# A minibinder for a Bacteroidota glyoxalase

The starting design was an 85-residue helical minibinder, modelled with helices 1 and 5 lying against the strands and neighbouring loops of a glyoxalase from Bacteroidota. The structures and binding outcomes described here were all predicted by computer rather than measured.

Target sequence, possibly a single domain of the protein: MEFQSVSPNLYVSHLATSMYFYTQLGFSATAVFPEGDEPIFAMMQNNGVTILLQTIDSLGDDLPEIPRQRSGAILLYFQVNKIRELAEKVGSFTAILKPLETTFYGATEFSVVDPDGFVLTFAEDE

Starting design: SKKEYILRILKNLEKLDERGDFVKVLNSDDKDAREIVKKILKVYEKYKEIGAEDVEKLFEDDSEISLEEFTQLVIKFIKYIYLNQ

The two are predicted to dock like this:
């Protein structure tokens, strides 16, 4: 058995806000549901990387195992290229949580927090 | 409103229907995806019978499926279509 991919499903408070944030990061919305003013689900993609966004409210009473409040128990680690250009662009529209730093294992990294408190770390191997 | 919300879901399904996405999944070898589509179609076919004015009746107390459950089925269908292309 081989895993082909993973696509994190982030439960967010307001979909349009999150879509804008991930668009500014360089993702494109490849599916939006429902179409119109108040979407509840979006598929955000960049170069084969997929992030799914879904409103917490859309669950109603379904799937009680999924917390309805902000969770900080997960971090998304992205390998990227041109990290210094990315950090400059990202710093122009949101606060940098951890600034660019080269780690002891040879990666250059920086981190931000998305609108719902999900930590995103971007890394490029040196 | 609830009526407007239901109509937006159904209009998305009309677009997926026009693309042939229901038929594509019904002809697939994925049993779970086929069952999801069959449940969606029960509601969608009833919508086509009763029309846009009465769509809230699709999810009244004696319905087999709540609006919340239906919404999750449609999201699963959309995920299946776009992640398996």
């Amino acid at each position: 058995m081989e895993f082909q991919s993973v696509s994190p499903n982030l439960y967010v408070s307001h979909l349009a806000t999150s879509m804008y944030f991930y668009t500014q990061l360089g993702f494109s919305a490849t599916a939006v549901f429902p179409e119109g003013d108040e979407p509840i689900f979006a598929m955000m993609q960049n170069n084969g990387v997929t992030i799914l966004l879904q409103t917490i409210d859309s669950l109603g009473d379904d799937l009680p195992e999924i917390p309805r409040q902000r969770s900080g128990a997960i971090l998304l680690y992205f390998q990227v290229n041109k990290i210094r250009e990315l950090a400059e662009k990202v710093g122009s529209f949101t606060a940098i949580l951890k600034p660019l730093e080269t780690t002891f294992y040879g990666a250059t990294e920086f981190s931000v927090v998305d609108p719902d408190g999900f930590v995103l770390t971007f890394a490029e191997d040196e | 409103s609830k009526k407007e919300y239901i109509l937006r879901i159904l209009k998305n399904l009309e677009k997926l229907d026009e693309r042939g996405d229901f038929v594509k999944v019904l002809n697939s070898d994925d049993k779970d995806a086929r069952e999801i589509v069959k449940k969606i179609l029960k509601v969608y076919e009833k919508y086509k019978e009763i029309g846009a004015e009465d769509v809230e009746k699709l999810f009244e107390d004696d319905s087999e499926i709540s609006l919340e459950e239906f919404t999750q089925l449609v999201i699963k269908f959309i995920k299946y279509i776009y992640l398996n292309q």

Binder residues Ile9, Asn12, Val74, Ile75 and Ile78 gathered around the ring of target Phe33. Further along helix 5, Lys79, Tyr82 and Leu83 covered a nonpolar surface formed by target Ala31, Phe41, Met43 and Leu52, while binder Gln72 reached a short target helix at Ser58. Helix 1 followed the target loop around Glu35, which formed a salt bridge with binder Lys15.

Each candidate was made from the best design so far, called the template, and compared with it.

## Helix 5 and the target strands

Changing binder Ile75 to Ser gave a candidate that ranked lower than the starting design. Ile75 had rested against target Phe33, Phe41 and Gln54, and with serine the binder could not be placed reliably. A small polar side chain probably could not fill this largely aromatic site, and isoleucine was kept.

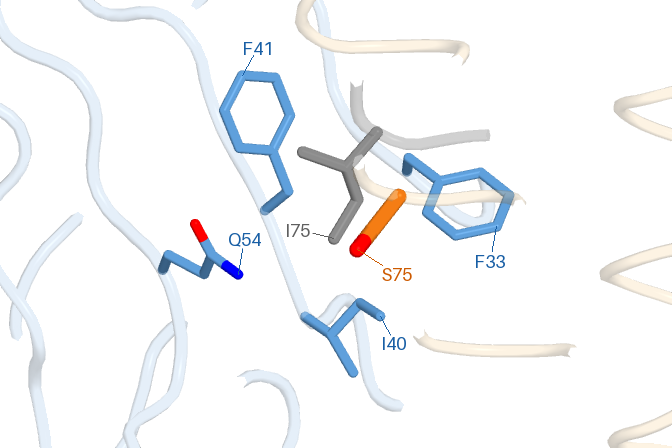
Binder Ile75 to Ser, with the old side chain in gray, the new one in orange, and target Phe33, Ile40, Phe41 and Gln54 in blue. In every panel, a dashed line is a polar contact in that particular model; a bond that most other predictions lack is treated as absent in the text.

A candidate combining Gln72 to Asp with Ile78 to Leu scored level with the template and was not adopted. Asp72 lost glutamine's hydrogen bonds to target Gln54 and the Ser58 backbone, and brought a negative charge close to target Asp62. Leu78 stayed on target Phe33 and also reached Phe41. A polar loss may have offset a packing gain, or neither may have mattered much.

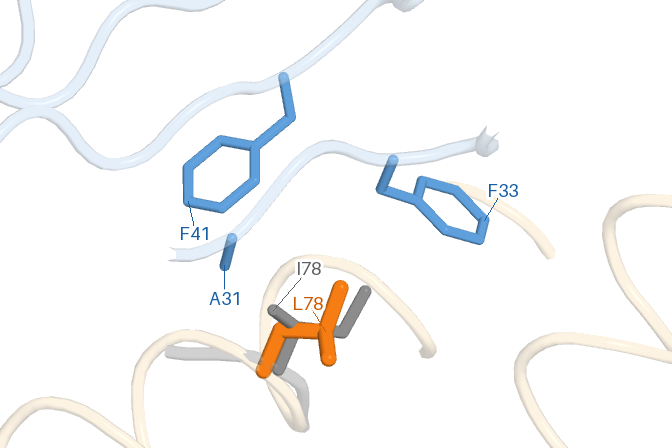
Binder Ile78 to Leu beside target Ala31, Phe33 and Phe41.

With Ile78 to Phe and Lys79 to Leu, the binder was predicted to bind more weakly. In the template, Ile78 touched target Phe33, while Lys79 hydrogen-bonded to target Asn9 and lay across Phe41 and Leu52. The candidate had no dependable docked arrangement. Crowding by the new ring or loss of the lysine's amino group could each have been responsible, and both substitutions were dropped.

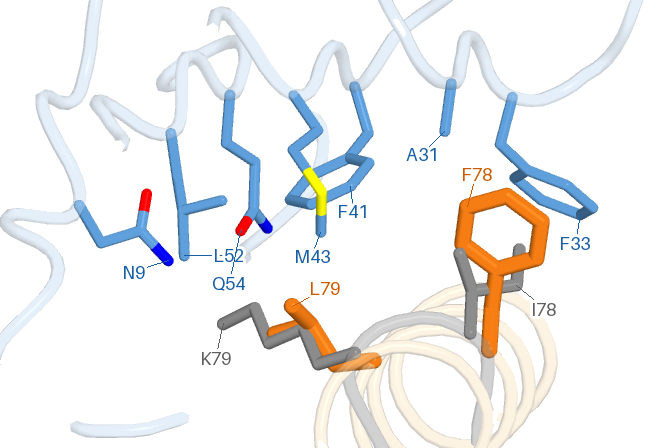
Binder Ile78 to Phe and Lys79 to Leu among target residues including Asn9, Phe33, Phe41 and Leu52.

The substitution Leu83 to Phe scored above the template. Near the end of helix 5, leucine had touched only target Met43, whereas the ring also reached Ser7 and Leu52, suggesting that it covered the surface more fully. Contacts shifted elsewhere too: binder Lys76 gained a salt bridge to target Asp62, and binder Gln72 traded its hydrogen bond with target Gln54 for one with the Leu59 backbone. This candidate became the template.

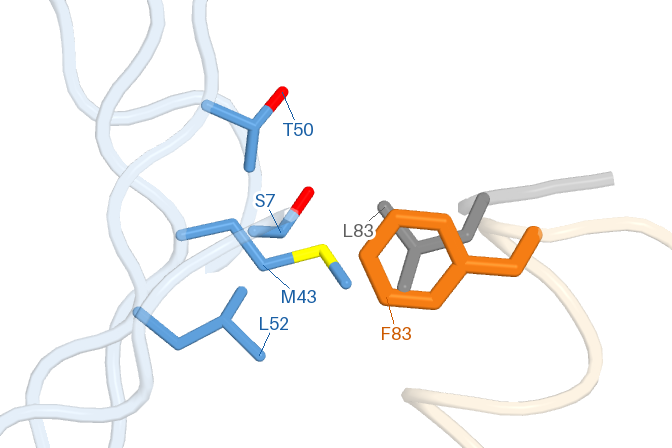
Binder Leu83 to Phe with target Ser7, Met43, Thr50 and Leu52.

Together, Glu68 to Asn and Thr71 to Glu ranked far higher. On helix 5, residue 68 moved its hydrogen bond from the backbone of target Gly60 to that of Ser58, and Glu71 lay against target Ile40 as threonine had. Binder Arg8 gained a salt bridge to target Glu38, binder Tyr82 switched its hydrogen bond from target Gln45 to the Thr30 backbone, and binder Lys76 lost its salt bridge. Such scattered changes suggested that the whole binder had settled differently, though neither substitution could be credited alone. Both were carried forward.

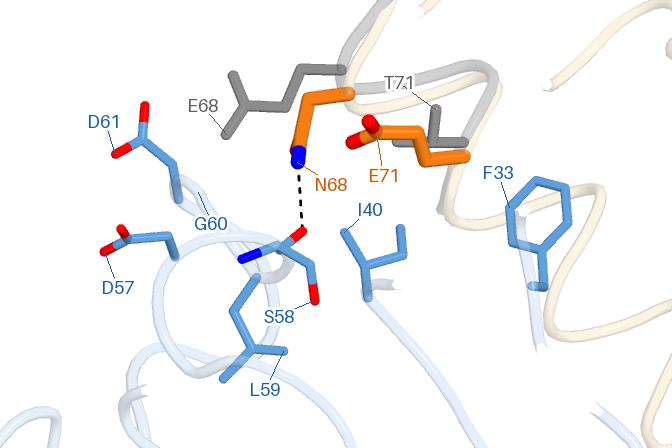
Binder Glu68 to Asn and Thr71 to Glu near target Phe33, Ile40 and the stretch from Asp57 to Asp61.

## Helix 1 and the periphery

Replacing Leu16 with Tyr left the ranking about the same. This helix 1 position had made no lasting contact with the target, and tyrosine only grazed target Ala31, probably too lightly to matter. Leucine stayed.

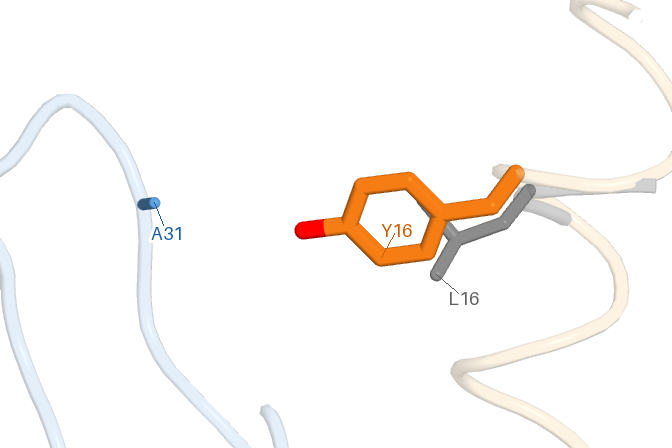
Binder Leu16 to Tyr near target Ala31.

Val55 to Ala was predicted to bind about as tightly as the template. Neither side chain at this helix 4 position engaged the target consistently, which fitted the neutral result, and the substitution was not kept.

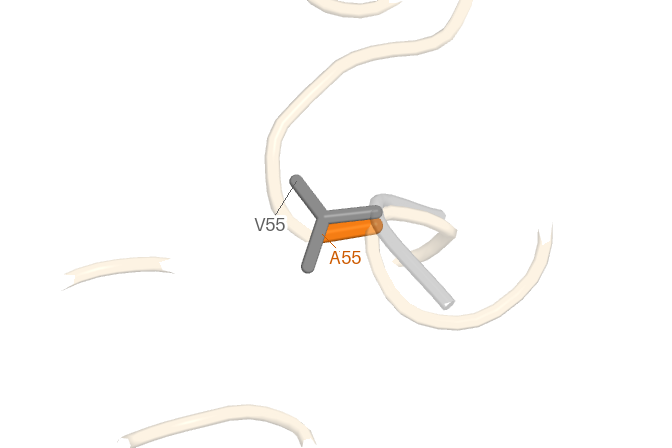
Binder Val55 to Ala, with no target residue close enough to be drawn.

The candidate carrying Asn12 to Gln was predicted to bind more tightly. On helix 1, asparagine had lain against target Phe33 and Glu35 and hydrogen-bonded to the Glu35 backbone. Glutamine preserved these contacts and added a hydrogen bond to the backbone of target Val32, although binder Tyr82 lost its bond to target Thr30. The extra methylene probably let the amide bridge the strand and the loop that follows it. Gln12 entered the template.

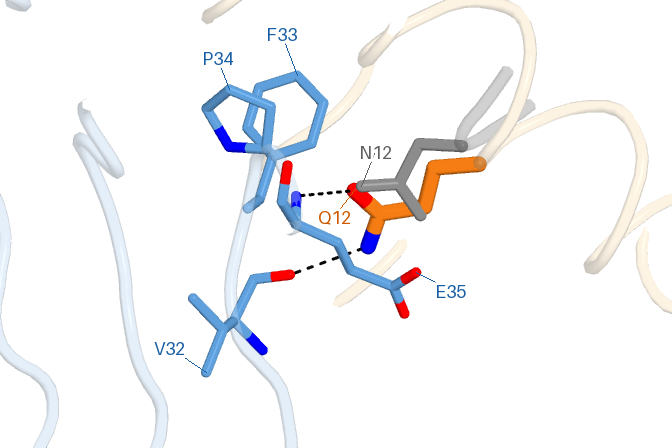
Binder Asn12 to Gln alongside target Val32, Phe33, Pro34 and Glu35.

## Around target Phe33 and the polar rim

Glu71 to Gln scored on a par with the template, which remained unchanged. Both side chains leaned on target Phe33 and Ile40, while nearby hydrogen bonds from binder Asn68 and Gln72 shifted. Because glutamine has much the same shape without the charge, the negative charge at position 71 appeared dispensable.

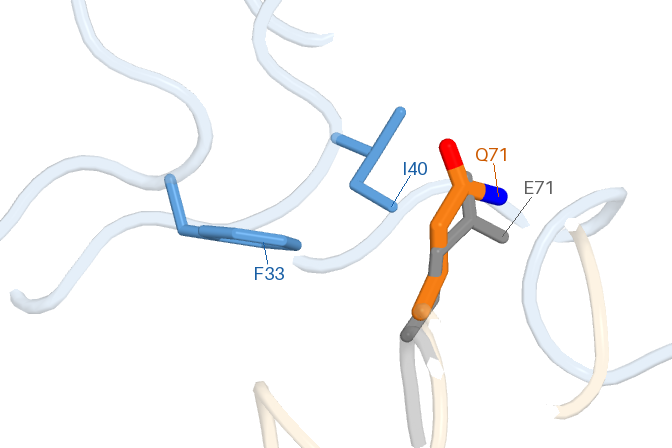
Binder Glu71 to Gln with target Phe33 and Ile40.

Pairing Gln12 to Thr with Glu71 to Ser put the candidate far below the template. Thr12 still hydrogen-bonded to the backbone of target Glu35 but no longer to Val32, and Ser71 hardly reached target Phe33 and Ile40. Binder Arg8 also let go of target Asp37, and binder Asn68 lost its bond to target Ser58. Both new side chains may have been too short, but their shares of the loss could not be separated. Neither was retained.

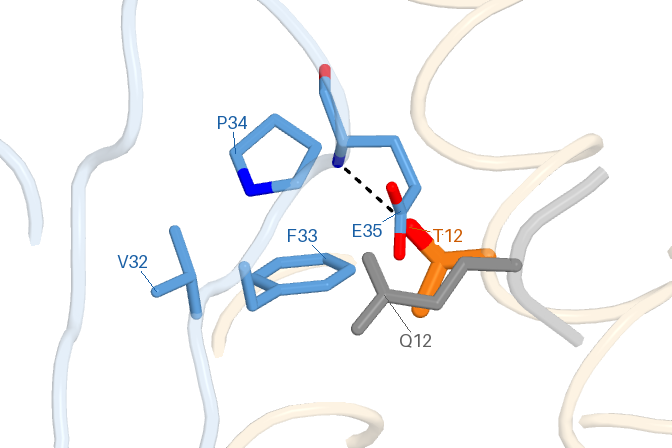
Binder Gln12 to Thr beside the target segment from Val32 to Glu35.

A candidate with Arg8 to Gly and Tyr82 to Asp ranked lower and was set aside. Glycine gave up arginine's packing and backbone hydrogen bond at target Asp37, and it may also have loosened helix 1. Asp82 still touched target Met43 and hydrogen-bonded to Gln45, but lacked tyrosine's packing against Gln45 and its bond to target Thr50. Either set of losses could have explained the result.

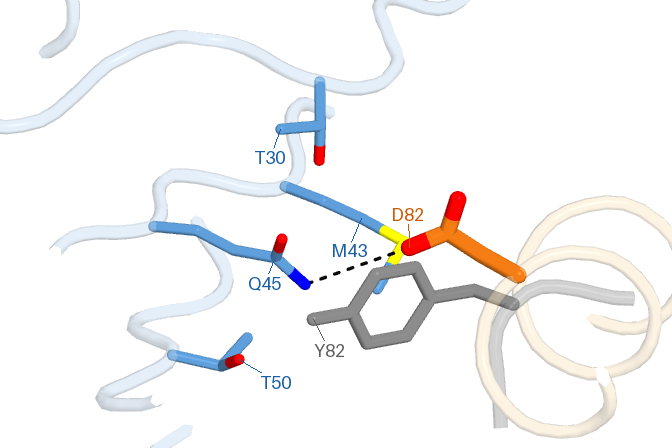
Binder Tyr82 to Asp with target Thr30, Met43, Gln45 and Thr50.

Predicted binding was essentially unchanged by Gln72 to Val, so glutamine remained. Valine could not make the hydrogen bonds to target Gln54 and the Ser58 backbone. It sat against target Asp62 instead, and binder Lys76 regained its salt bridge to that residue. Along with the earlier aspartate candidate, this suggested that the hydrogen bonds of Gln72 were replaceable.

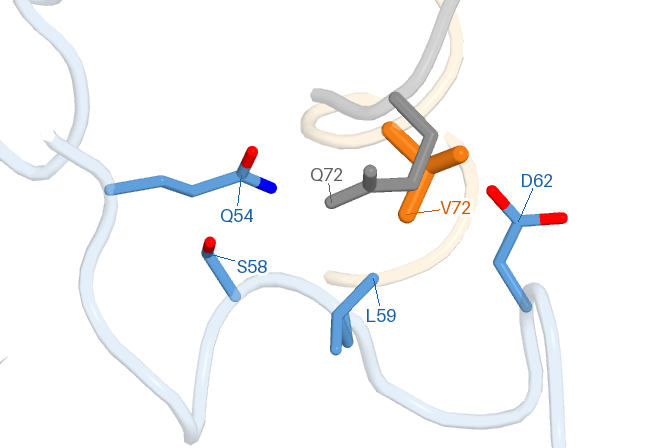
Binder Gln72 to Val near target Gln54, Ser58, Leu59 and Asp62.

Gln12 to Leu, combined with Tyr82 to Val, was predicted to bind far more weakly. Leu12 touched target Phe33 but had no polar group for the Val32 and Glu35 backbone. Val82 kept target Met43 and lost Gln45 and Thr50. Hydrogen bonds from binder Arg8 to target Asp37 and from binder Gln72 to target Gln54 also disappeared. Losing polar contacts on both helices plausibly caused the drop, and the template stood.

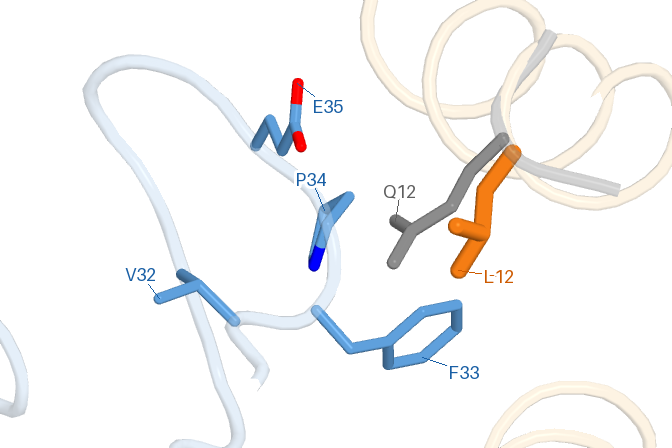
Binder Gln12 to Leu with target Val32, Phe33, Pro34 and Glu35.

The Val74 to Ile candidate ranked alongside the template and was not carried forward. Both side chains met target Phe33 from helix 5, and the added carbon found no new partner.

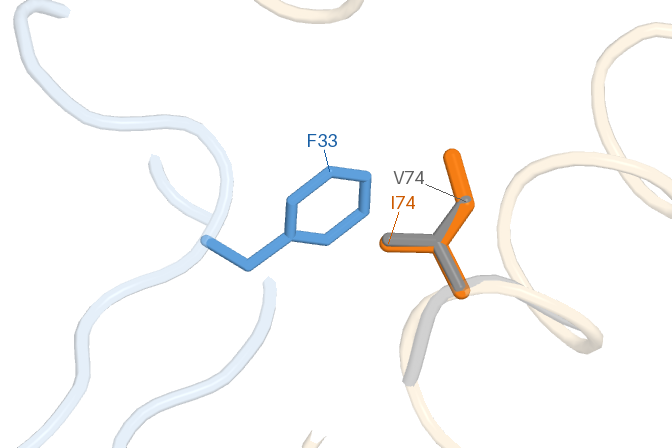
Binder Val74 to Ile next to target Phe33.

## The ends of helix 5

Combining Val74 to Ile with Phe83 to Leu gave about the same predicted binding, and the template was kept. Ile74 again touched target Phe33, and position 83 touched only target Met43 with either side chain. Since Ile74 alone had been neutral, the return to leucine apparently cost little. The ring's earlier advantage may have depended on reaching target Ser7 and Leu52, which it did not do in this template.

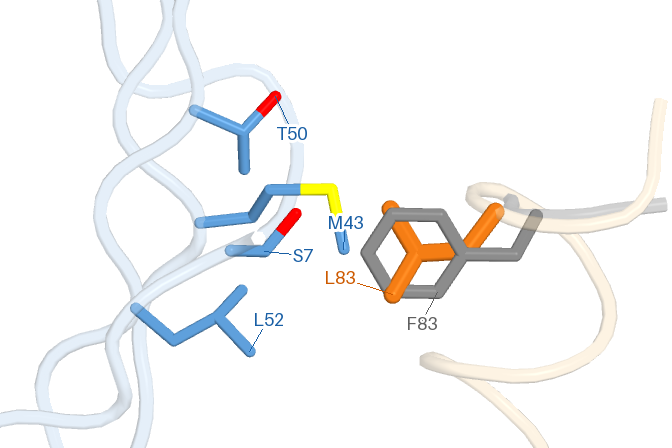
Binder Phe83 to Leu among target Ser7, Met43, Thr50 and Leu52.

With Asn68 to Leu and Tyr82 to Lys, the candidate scored above the template and replaced it. Leu68 rested against target Ser58, where asparagine had made a backbone hydrogen bond. Lys82 gave up target Gln45 and Thr50, but lay across Ala31 and Met43 and hydrogen-bonded to the Thr30 backbone, an arrangement suited to a long carbon chain with a polar tip. Binder Gln72 also moved a hydrogen bond from target Gln54 to the Leu59 backbone. The gain could have come from either substitution or both.

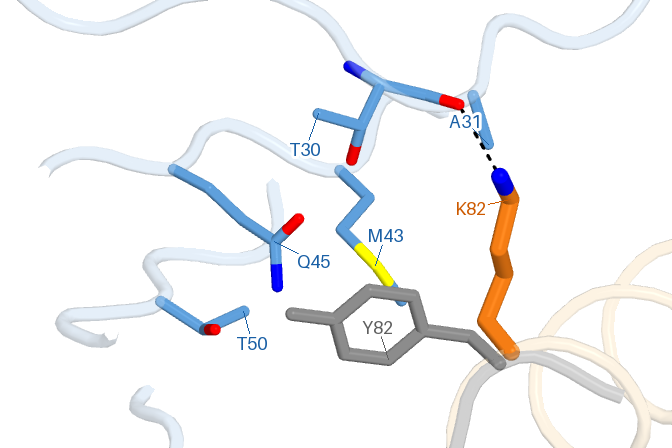
Binder Tyr82 to Lys with target Thr30, Ala31, Met43, Gln45 and Thr50.

## The whole interface

That candidate was the best overall, ranking far higher than the starting design with a confidently predicted interface. Relative to the start, it carried Asn12 to Gln, Glu68 to Leu, Thr71 to Glu, Tyr82 to Lys and Leu83 to Phe.

Final design: SKKEYILRILKQLEKLDERGDFVKVLNSDDKDAREIVKKILKVYEKYKEIGAEDVEKLFEDDSEISLLEFEQLVIKFIKYIKFNQ

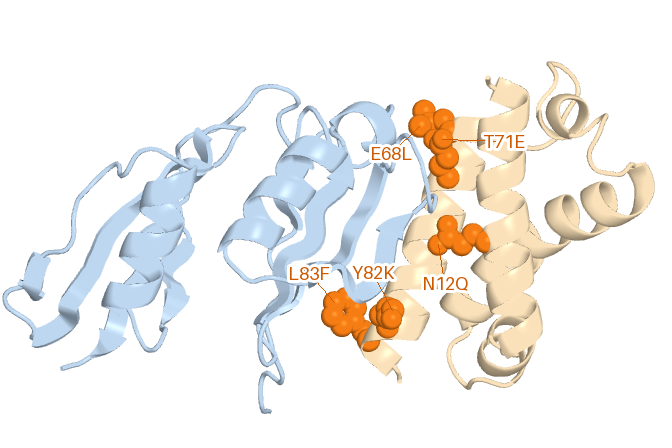
The final complex, with the target in pale blue, the binder in pale orange and the side chains that differ from the start as orange spheres.

The predictions favored a nonpolar centre, with binder Ile9, Val74, Ile75 and Ile78 around target Phe33 and Ile75 also covering target Ile40 and Phe41. Beside it, binder Lys79 combined packing with a hydrogen bond to target Asn9. Phenylalanine at binder position 83 seemed useful when it spanned target Ser7, Met43 and Leu52, as it did in the final model.

Around that centre, the higher-ranked designs used long side chains, several with polar tips that reached the target backbone: Gln12 to target Val32 and Glu35, Arg8 to target Glu35 and Asp37, and Lys82 to target Thr30. Of these, only Gln12 was tested alone. Binder position 71 accepted glutamate or glutamine, position 72 was tolerant, and leucine at 68 was supported only in combination with Lys82.

The predictions argued against serine at binder position 75. On the evidence of paired substitutions, they also disfavored Phe78 with Leu79, removing the amide at position 12, and short side chains such as Gly8, Ser71, Asp82 and Val82.